# Side-chain swaps in a minibinder against a betaproteobacterial metal-binding protein

Target, a metal-binding protein from Betaproteobacteria: MLKKLIACLLATTALQSALAAQLPEVTVYKDPDCGCCTEWVKHMQESGFKVKQVNTRAMDEERQRFGVPPQLASCHTAKVGGYTVEGHVPASAVKKMLAEKPSVRGLTIPGMPANAPGMGPHIVGTLKVYTLPKAGESSRLYSVE

Starting design, a 63-residue minibinder: SFLEDAKKVYKIVKRLSKKNGLSDKDFLYIAGAVFSVANDLDDPSEKNIKKLFKKFLEYIKKR

A model of the two together, with the target as the first chain:
Amino acid sequence: MLKKLIACLLATTALQSALAAQLPEVTVYKDPDCGCCTEWVKHMQESGFKVKQVNTRAMDEERQRFGVPPQLASCHTAKVGGYTVEGHVPASAVKKMLAEKPSVRGLTIPGMPANAPGMGPHIVGTLKVYTLPKAGESSRLYSVE
Amino acid sequence: SFLEDAKKVYKIVKRLSKKNGLSDKDFLYIAGAVFSVANDLDDPSEKNIKKLFKKFLEYIKKR
Repeated sequence: MLKKLIACLLATTALQSALAAQLPEVTVYKDPDCGCCTEWVKHMQESGFKVKQVNTRAMDEERQRFGVPPQLASCHTAKVGGYTVEGHVPASAVKKMLAEKPSVRGLTIPGMPANAPGMGPHIVGTLKVYTLPKAGESSRLYSVE
Repeated sequence: SFLEDAKKVYKIVKRLSKKNGLSDKDFLYIAGAVFSVANDLDDPSEKNIKKLFKKFLEYIKKR
């Protein structure tokens, strides 16, 4: 009995660890002419993510489909590990979200602030990342990168 | 206040931009970027403005 319980726990832990160690693919929906979106893709790739780019001219439809309200919108919308990531969210915040598995729709950096990856320099402790909330909930500060 | 902070950022960034020989285009970019970040952090101190200026200056020199 004890040996079977230990073997089951080890097998479950090993499977969960392998899934957690493997970063999910990032699928990015963006306008084909978005240069800053391409720079964000490079940032994510340099941080260990595999990125699939989906060019579209219907970004309003994609943001609506993925639950991004206009007030929290940016220039591109990504899907990663079942979460929505809106705008120039740094890979550090995405990795934190994937580890913590918060009960939210995802993350957003609304607009295109000058200190976001793909827009300008990283200045530690200056970049506010907000939650994309589930229906009926409010956005909140998730982290400051 | 918002207006007082904007005047402070503009004055400091203009002086630093002139000292560094920046074009009007680069001055306007950095002034807007520095003000935006300083305002978002609610920290319009001269120390923070100079720190932000240096970071954005380094960034435009590398691009």

The target site comprised the loop residues Met112 to Asn115, Met119 to Pro121 and Ile123 to Thr126, together with Lys128 on a strand. The starting binder met it with Val37, Asp40 and Leu41 from helix 2, and Leu52, Lys55, Phe56 and Tyr59 from helix 3. Throughout, residues numbered above 100 belong to the target and the rest to the binder.

Every structure and binding outcome here came from prediction, and none from measurement. Each mutant was made from, and compared with, the best design at that point, called the parent.

## Helix 3 and the loop around Pro121

The first mutant, F56Y, added a hydroxyl to a binder ring that lay against target Ala114, Pro121 and Ile123. With F56Y, the binder was expected to bind less tightly. No reliable pose emerged, but a polar group may have been costly to bury among these nonpolar side chains.

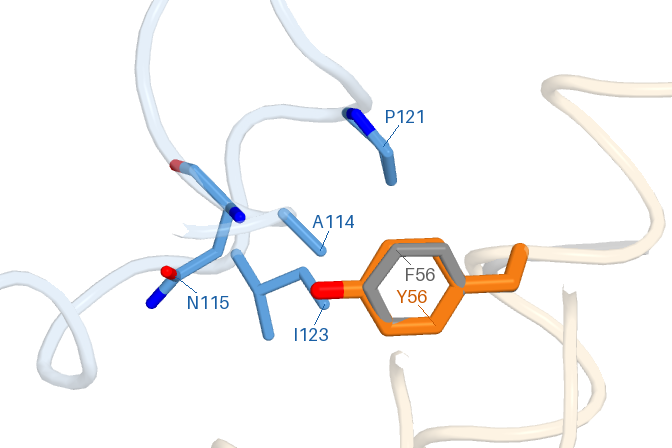
F56Y laid onto the parent's pose, with the old side chain gray, the new one orange, and target Ala114, Asn115, Pro121 and Ile123 blue. Here and below, any dashes link polar atoms that lie close in one sampled model; the text goes by what most predictions agree on, which may be fewer bonds.

F56M offered the same target residues a flexible thioether in place of the ring. For this swap, the model expected binding to fall, and it could not place the mutant with confidence. Since methionine is also nonpolar, hydrophobicity alone seemed insufficient here.

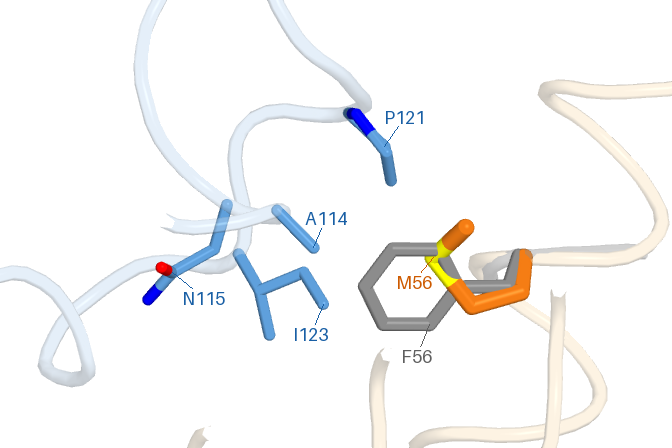
F56M superimposed on the parent's pose, near target Ala114, Pro121 and Ile123.

Y59N shortened binder Tyr59, which rested on target Gly120 and Pro121 and hydrogen-bonded to the Met119 backbone. The swap left the predicted hold on the target looser than the parent's, and the pose uncertain. Asparagine can form hydrogen bonds, but probably lacked the reach and surface to cover this loop.

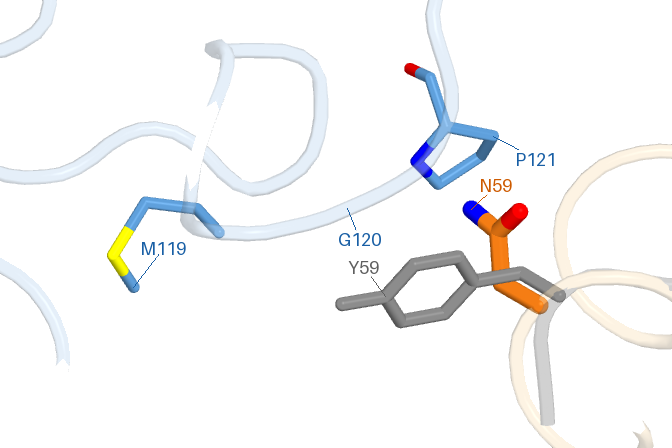
Y59N laid onto the parent's pose, beside target Met119, Gly120 and Pro121.

F56I put a branched aliphatic side chain where Phe56 met target Ala114, Pro121 and Ile123. Checked in silico, it looked like a downgrade, with no dependable binding geometry. Taken with the tyrosine and methionine mutants, this suggested a preference for a flat, wholly nonpolar ring.

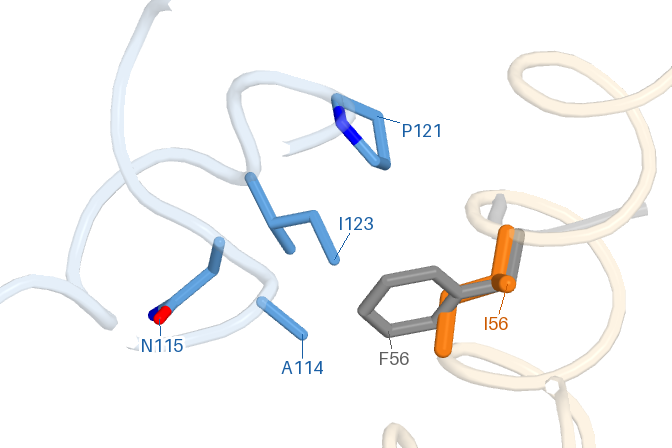
F56I overlaid on the parent's pose, with target Ala114, Pro121 and Ile123.

F56V+Y59H reduced the size of both binder residues that touched target Pro121. On this prediction, the pair would make binding weaker. The complex was not confidently modelled; lost nonpolar surface was a plausible cause, though neither swap was tested alone. The starting design remained the parent.

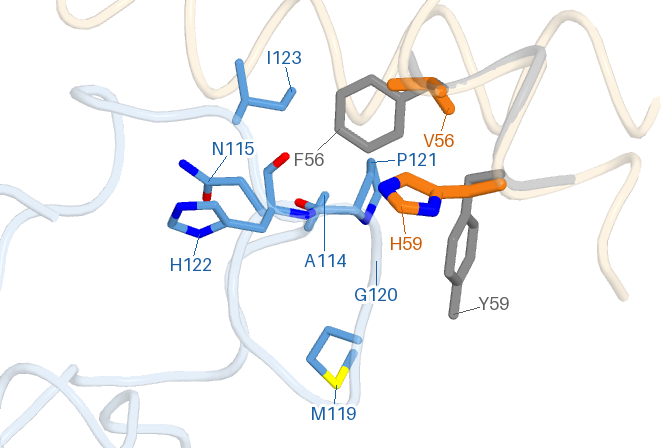
F56V+Y59H on the parent's pose, with target Ala114, Asn115 and Met119 to Ile123.

Y59W exchanged the phenol that contacted target Met119 to Pro121 for a larger indole. Bearing this swap, the binder was predicted to bind more strongly. Trp59 lost the hydrogen bond to the Met119 backbone, but lay against that residue as well as Gly120 and Pro121. Glycine leaves the backbone accessible and proline pairs well with aromatic faces, so broader coverage probably outweighed the lost bond. This mutant became the parent.

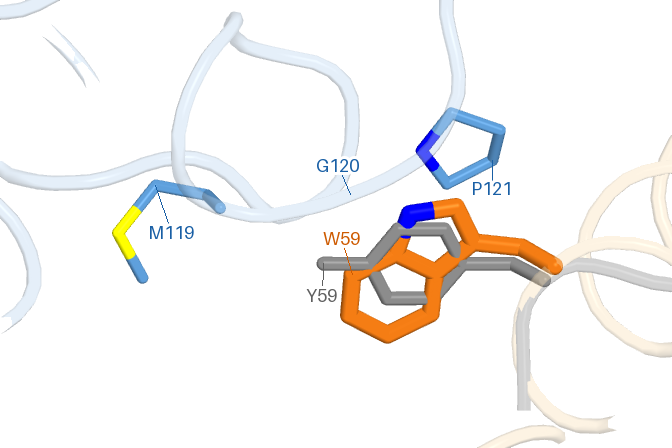
Y59W beside target Met119, Gly120 and Pro121.

## Helices 2 and 3 along Ile123 to Lys128

Y29Q+L52Y altered binder Tyr29, which only grazed target Met119, and Leu52, which leaned on Ile123. With both swaps, the binder was expected to bind far less tightly. Its placement was unreliable. Tyrosine may have been too bulky beside Ile123, but an effect of losing Tyr29 could not be excluded.

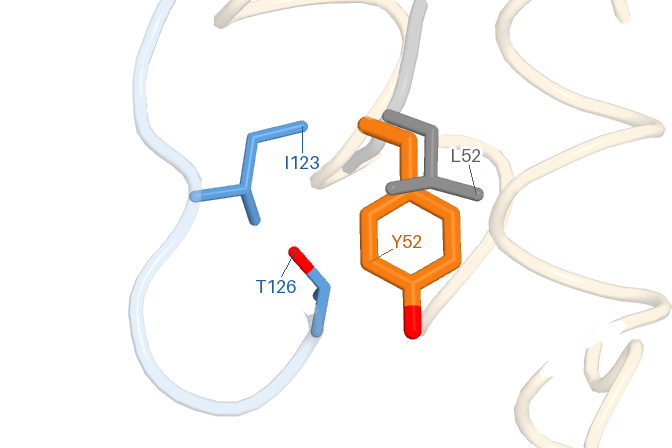
L52Y near target Ile123 and Thr126.

L52E+F56D introduced carboxylates where Leu52 touched target Ile123 and Phe56 touched Ala114, Pro121 and Ile123. The model expected binding to fall sharply and found no convincing pose. Burying charges against a nonpolar patch would probably strip them of water without supplying a partner.

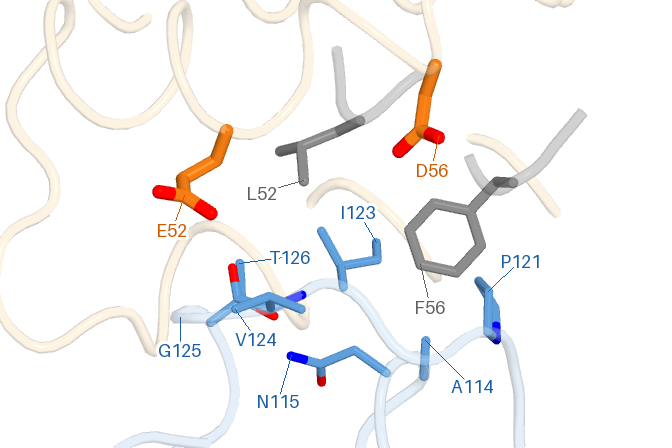
L52E+F56D laid onto the parent's pose, with target Ala114, Pro121 and Ile123 to Thr126.

D40K reversed the charge of binder Asp40, whose backbone hydrogen-bonded to target Lys128. It left the computed hold much looser than the parent's, with no trustworthy pose. A backbone bond does not itself require aspartate, so repulsion between the new lysine and Lys128 was a likelier explanation.

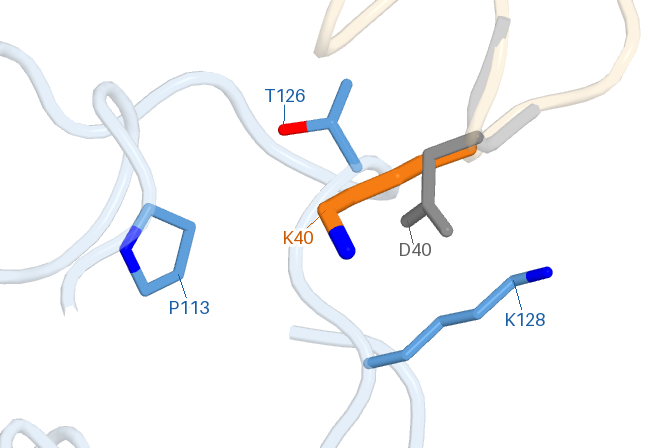
D40K superimposed on the parent's pose, near target Pro113, Thr126 and Lys128.

V37S placed a small polar residue where binder Val37 sat against target Asn115 and Thr126. In silico, this looked like a large downgrade, and the new contacts could not be assigned. Although both neighbours are polar, valine probably supplied a close fit that serine could not.

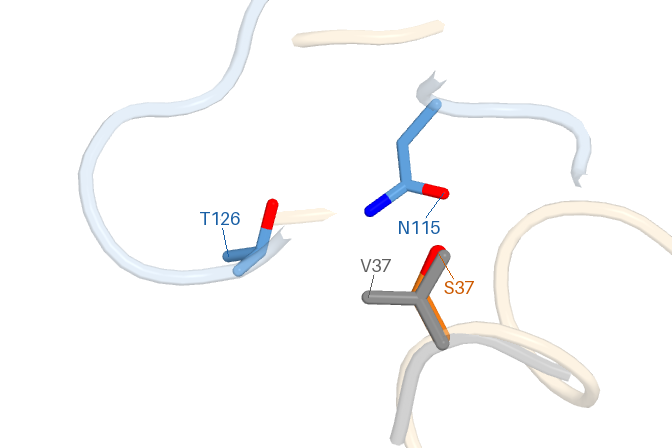
V37S overlaid on the parent's pose, with target Asn115 and Thr126.

V37L+L41K enlarged the same valine and put a charge in place of binder Leu41, which also contacted target Thr126. On this prediction, binding would be far weaker. No pose was well supported. Crowding at position 37, loss of nonpolar contact at 41, or both could have been responsible.

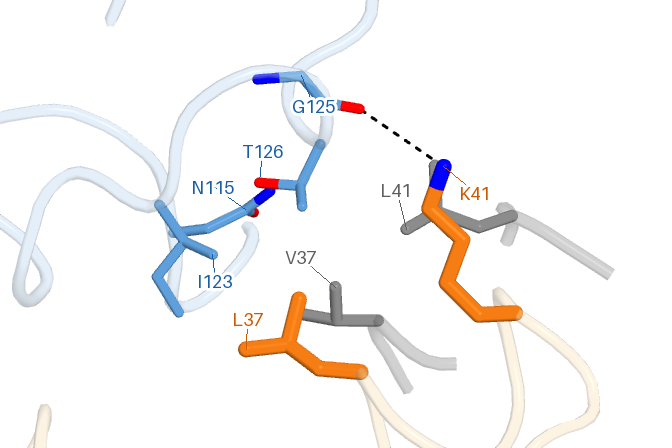
V37L+L41K near target Asn115, Ile123, Gly125 and Thr126.

## The surface from Pro113 to Val124

F56I+W59I removed the binder rings that covered target Ala114, Ile123 and Met119 to Pro121. Bearing both isoleucines, the binder was predicted to bind much less strongly and could not be placed reliably. F56I alone had been unfavorable in the starting design, and losing the indole may have added to the cost. The Y59W mutant remained the parent.

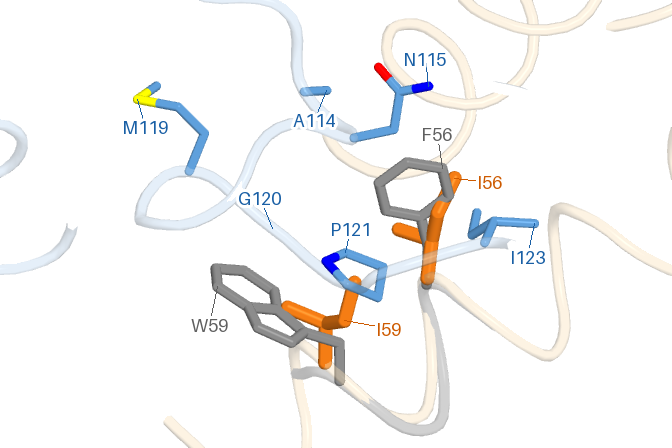
F56I+W59I on the parent's pose, with target Ala114, Met119 to Pro121 and Ile123.

S36E+K51R changed binder Ser36, which had no consistent target contact, and Lys51, which brushed Ile123 and Val124. With this pair, the binder was expected to bind far more tightly. Glu36 lay against target Pro113 and hydrogen-bonded to the Ala114 backbone, whereas Arg51 only skimmed Ile123, Val124 and Thr126. The contacts suggested a benefit from glutamate's longer reach, but neither swap was isolated. Both were carried forward.

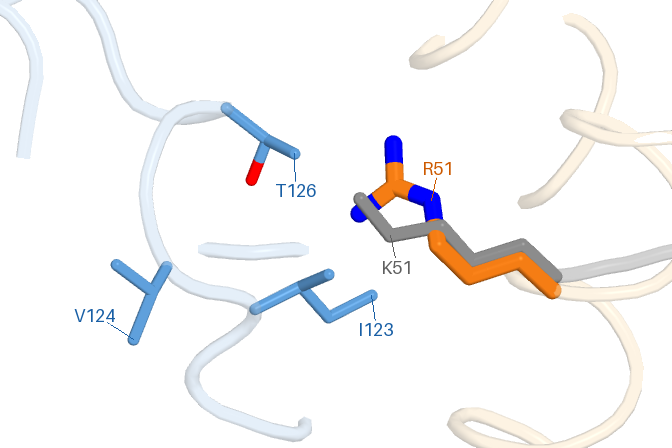
K51R beside target Ile123, Val124 and Thr126.

K55A trimmed a binder lysine that rested on target Ile123 to a methyl group. For this swap, the model expected binding to rise. Ala55 still touched Ile123, so the contacts alone did not explain the gain. Alanine may have stabilized helix 3, or removed a flexible, charged group from a nonpolar edge. This mutant became the parent.

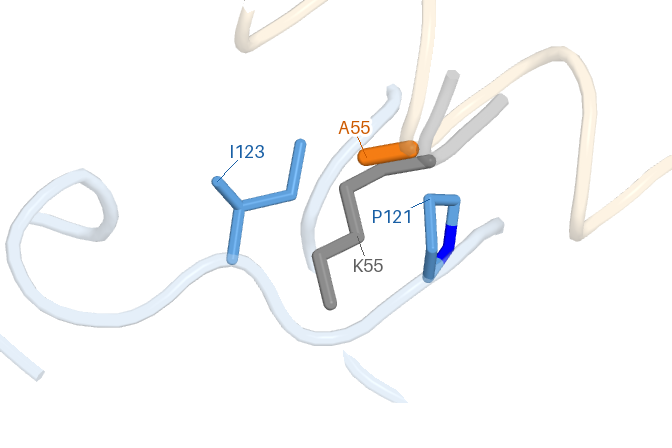
K55A near target Pro121 and Ile123.

## Helix 2 and the loop around Ala114

E36D+R51M shortened the glutamate that engaged target Pro113 and Ala114, and replaced the arginine lying loosely by Ile123, Val124 and Thr126. The pair left the predicted hold looser than the parent's. Asp36 kept the backbone hydrogen bond but lost Pro113, while Met51 settled against Ile123. That added contact may not have made up for the shorter acid, although loss of the arginine could also have mattered.

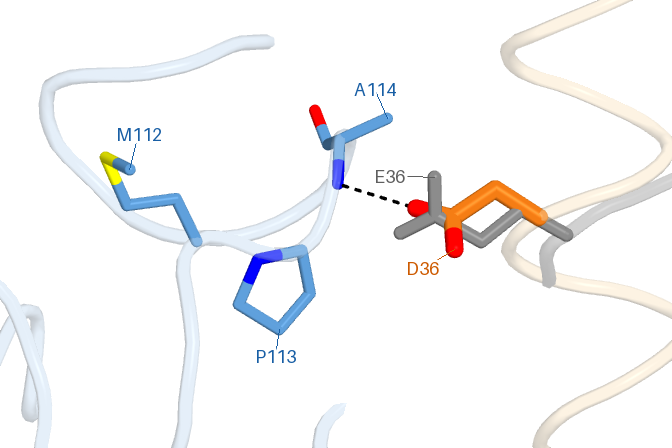
E36D, from the mutant with R51M, beside target Met112, Pro113 and Ala114.

E36D+L52M combined the same shortening with a swap of Leu52, a neighbour of target Ile123. Checked computationally, it looked like a downgrade. Met52 still met Ile123 and binder Ala55 gained contact with Pro121, but Asp36 had no stable partner on the target. Both aspartate mutants were consistent with a need for glutamate's extra methylene, though each carried a second swap.

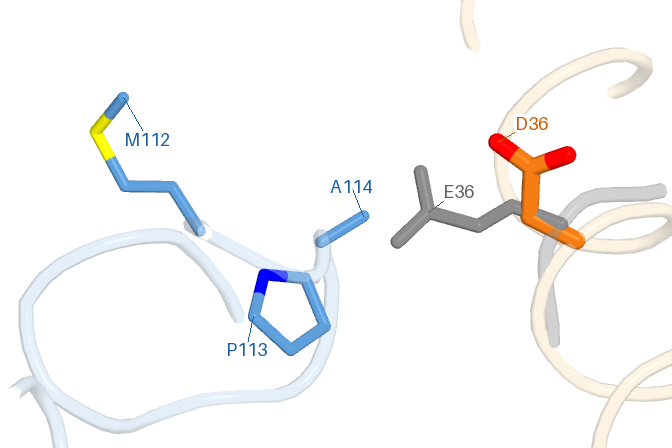
E36D, from the mutant with L52M, beside target Met112, Pro113 and Ala114.

Y29F+E36W removed the hydroxyl from Tyr29, at the fringe of target Met119, and put an indole where Glu36 met Pro113 and Ala114. On this prediction, the swaps would make binding much weaker. Phe29 made no persistent contact, and Trp36 touched Pro113 without bonding to Ala114. Bulk was apparently no substitute for the carboxylate, although the share due to Y29F was unknown.

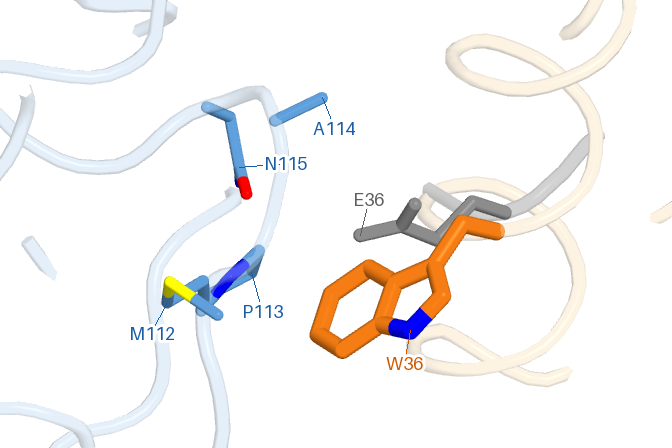
E36W near target Met112, Pro113, Ala114 and Asn115.

K19E+A33K reversed a helix 1 charge that had no regular target contact, and lengthened Ala33 on helix 2, which just reached target Ala114. Bearing these swaps, the binder was modelled as binding less strongly. Lys33 pressed against Ala114 and Ala55 gained Pro121, but Glu36 lost its contact with Pro113. The lysine, one helical turn away, may have drawn Glu36 aside; an effect of K19E was not ruled out. The parent was retained.

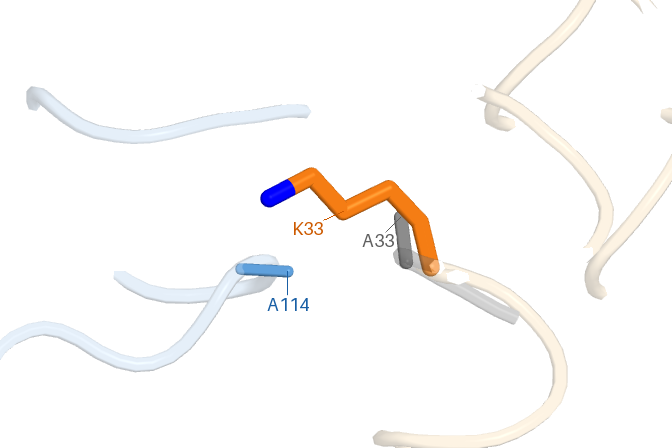
A33K beside target Ala114.

## The interface as a whole

The best design carried S36E+K51R+K55A+Y59W. Its interface was modelled with confidence, and it was predicted to bind far more strongly than the starting design.

Its sequence was: SFLEDAKKVYKIVKRLSKKNGLSDKDFLYIAGAVFEVANDLDDPSEKNIKRLFKAFLEWIKKR

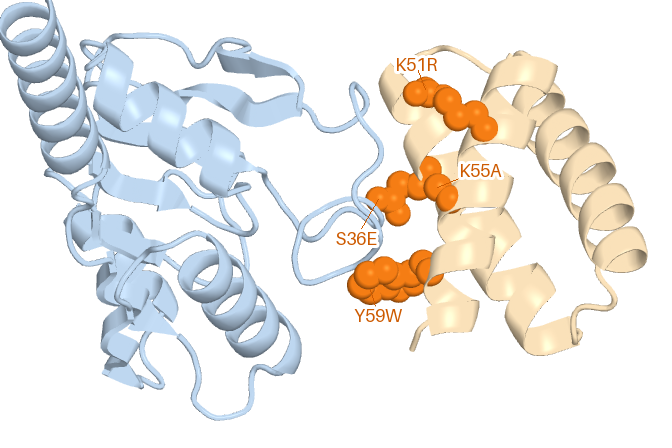
The whole final complex, with the target pale blue, the binder pale orange and the side chains that differ from the start as orange spheres.

On binder helix 3, the predictions favored a nonpolar face over target Pro121 and Ile123. Phenylalanine was preferred at position 56 to tyrosine, methionine or isoleucine, and the broad ring of tryptophan at 59 to tyrosine or asparagine. Leu52 and a small Ala55 completed the cover of Ile123.

On helix 2, they favored a compact Val37 against target Asn115 and Thr126, Leu41 beside Thr126, and aspartate over lysine at 40, near Lys128. Glu36 reached both Pro113 and the Ala114 backbone, and was favored in company with Arg51 on helix 3. The preferences at 36, 41, 51 and 52 were less certain because they rested on paired swaps.

The predictions argued against smaller replacements for either aromatic ring, acids facing the nonpolar patch, serine at 37 and a positive charge near Lys128. Mutants that lost either of the contacts made by Glu36 were also disfavored, even when they gained contacts elsewhere.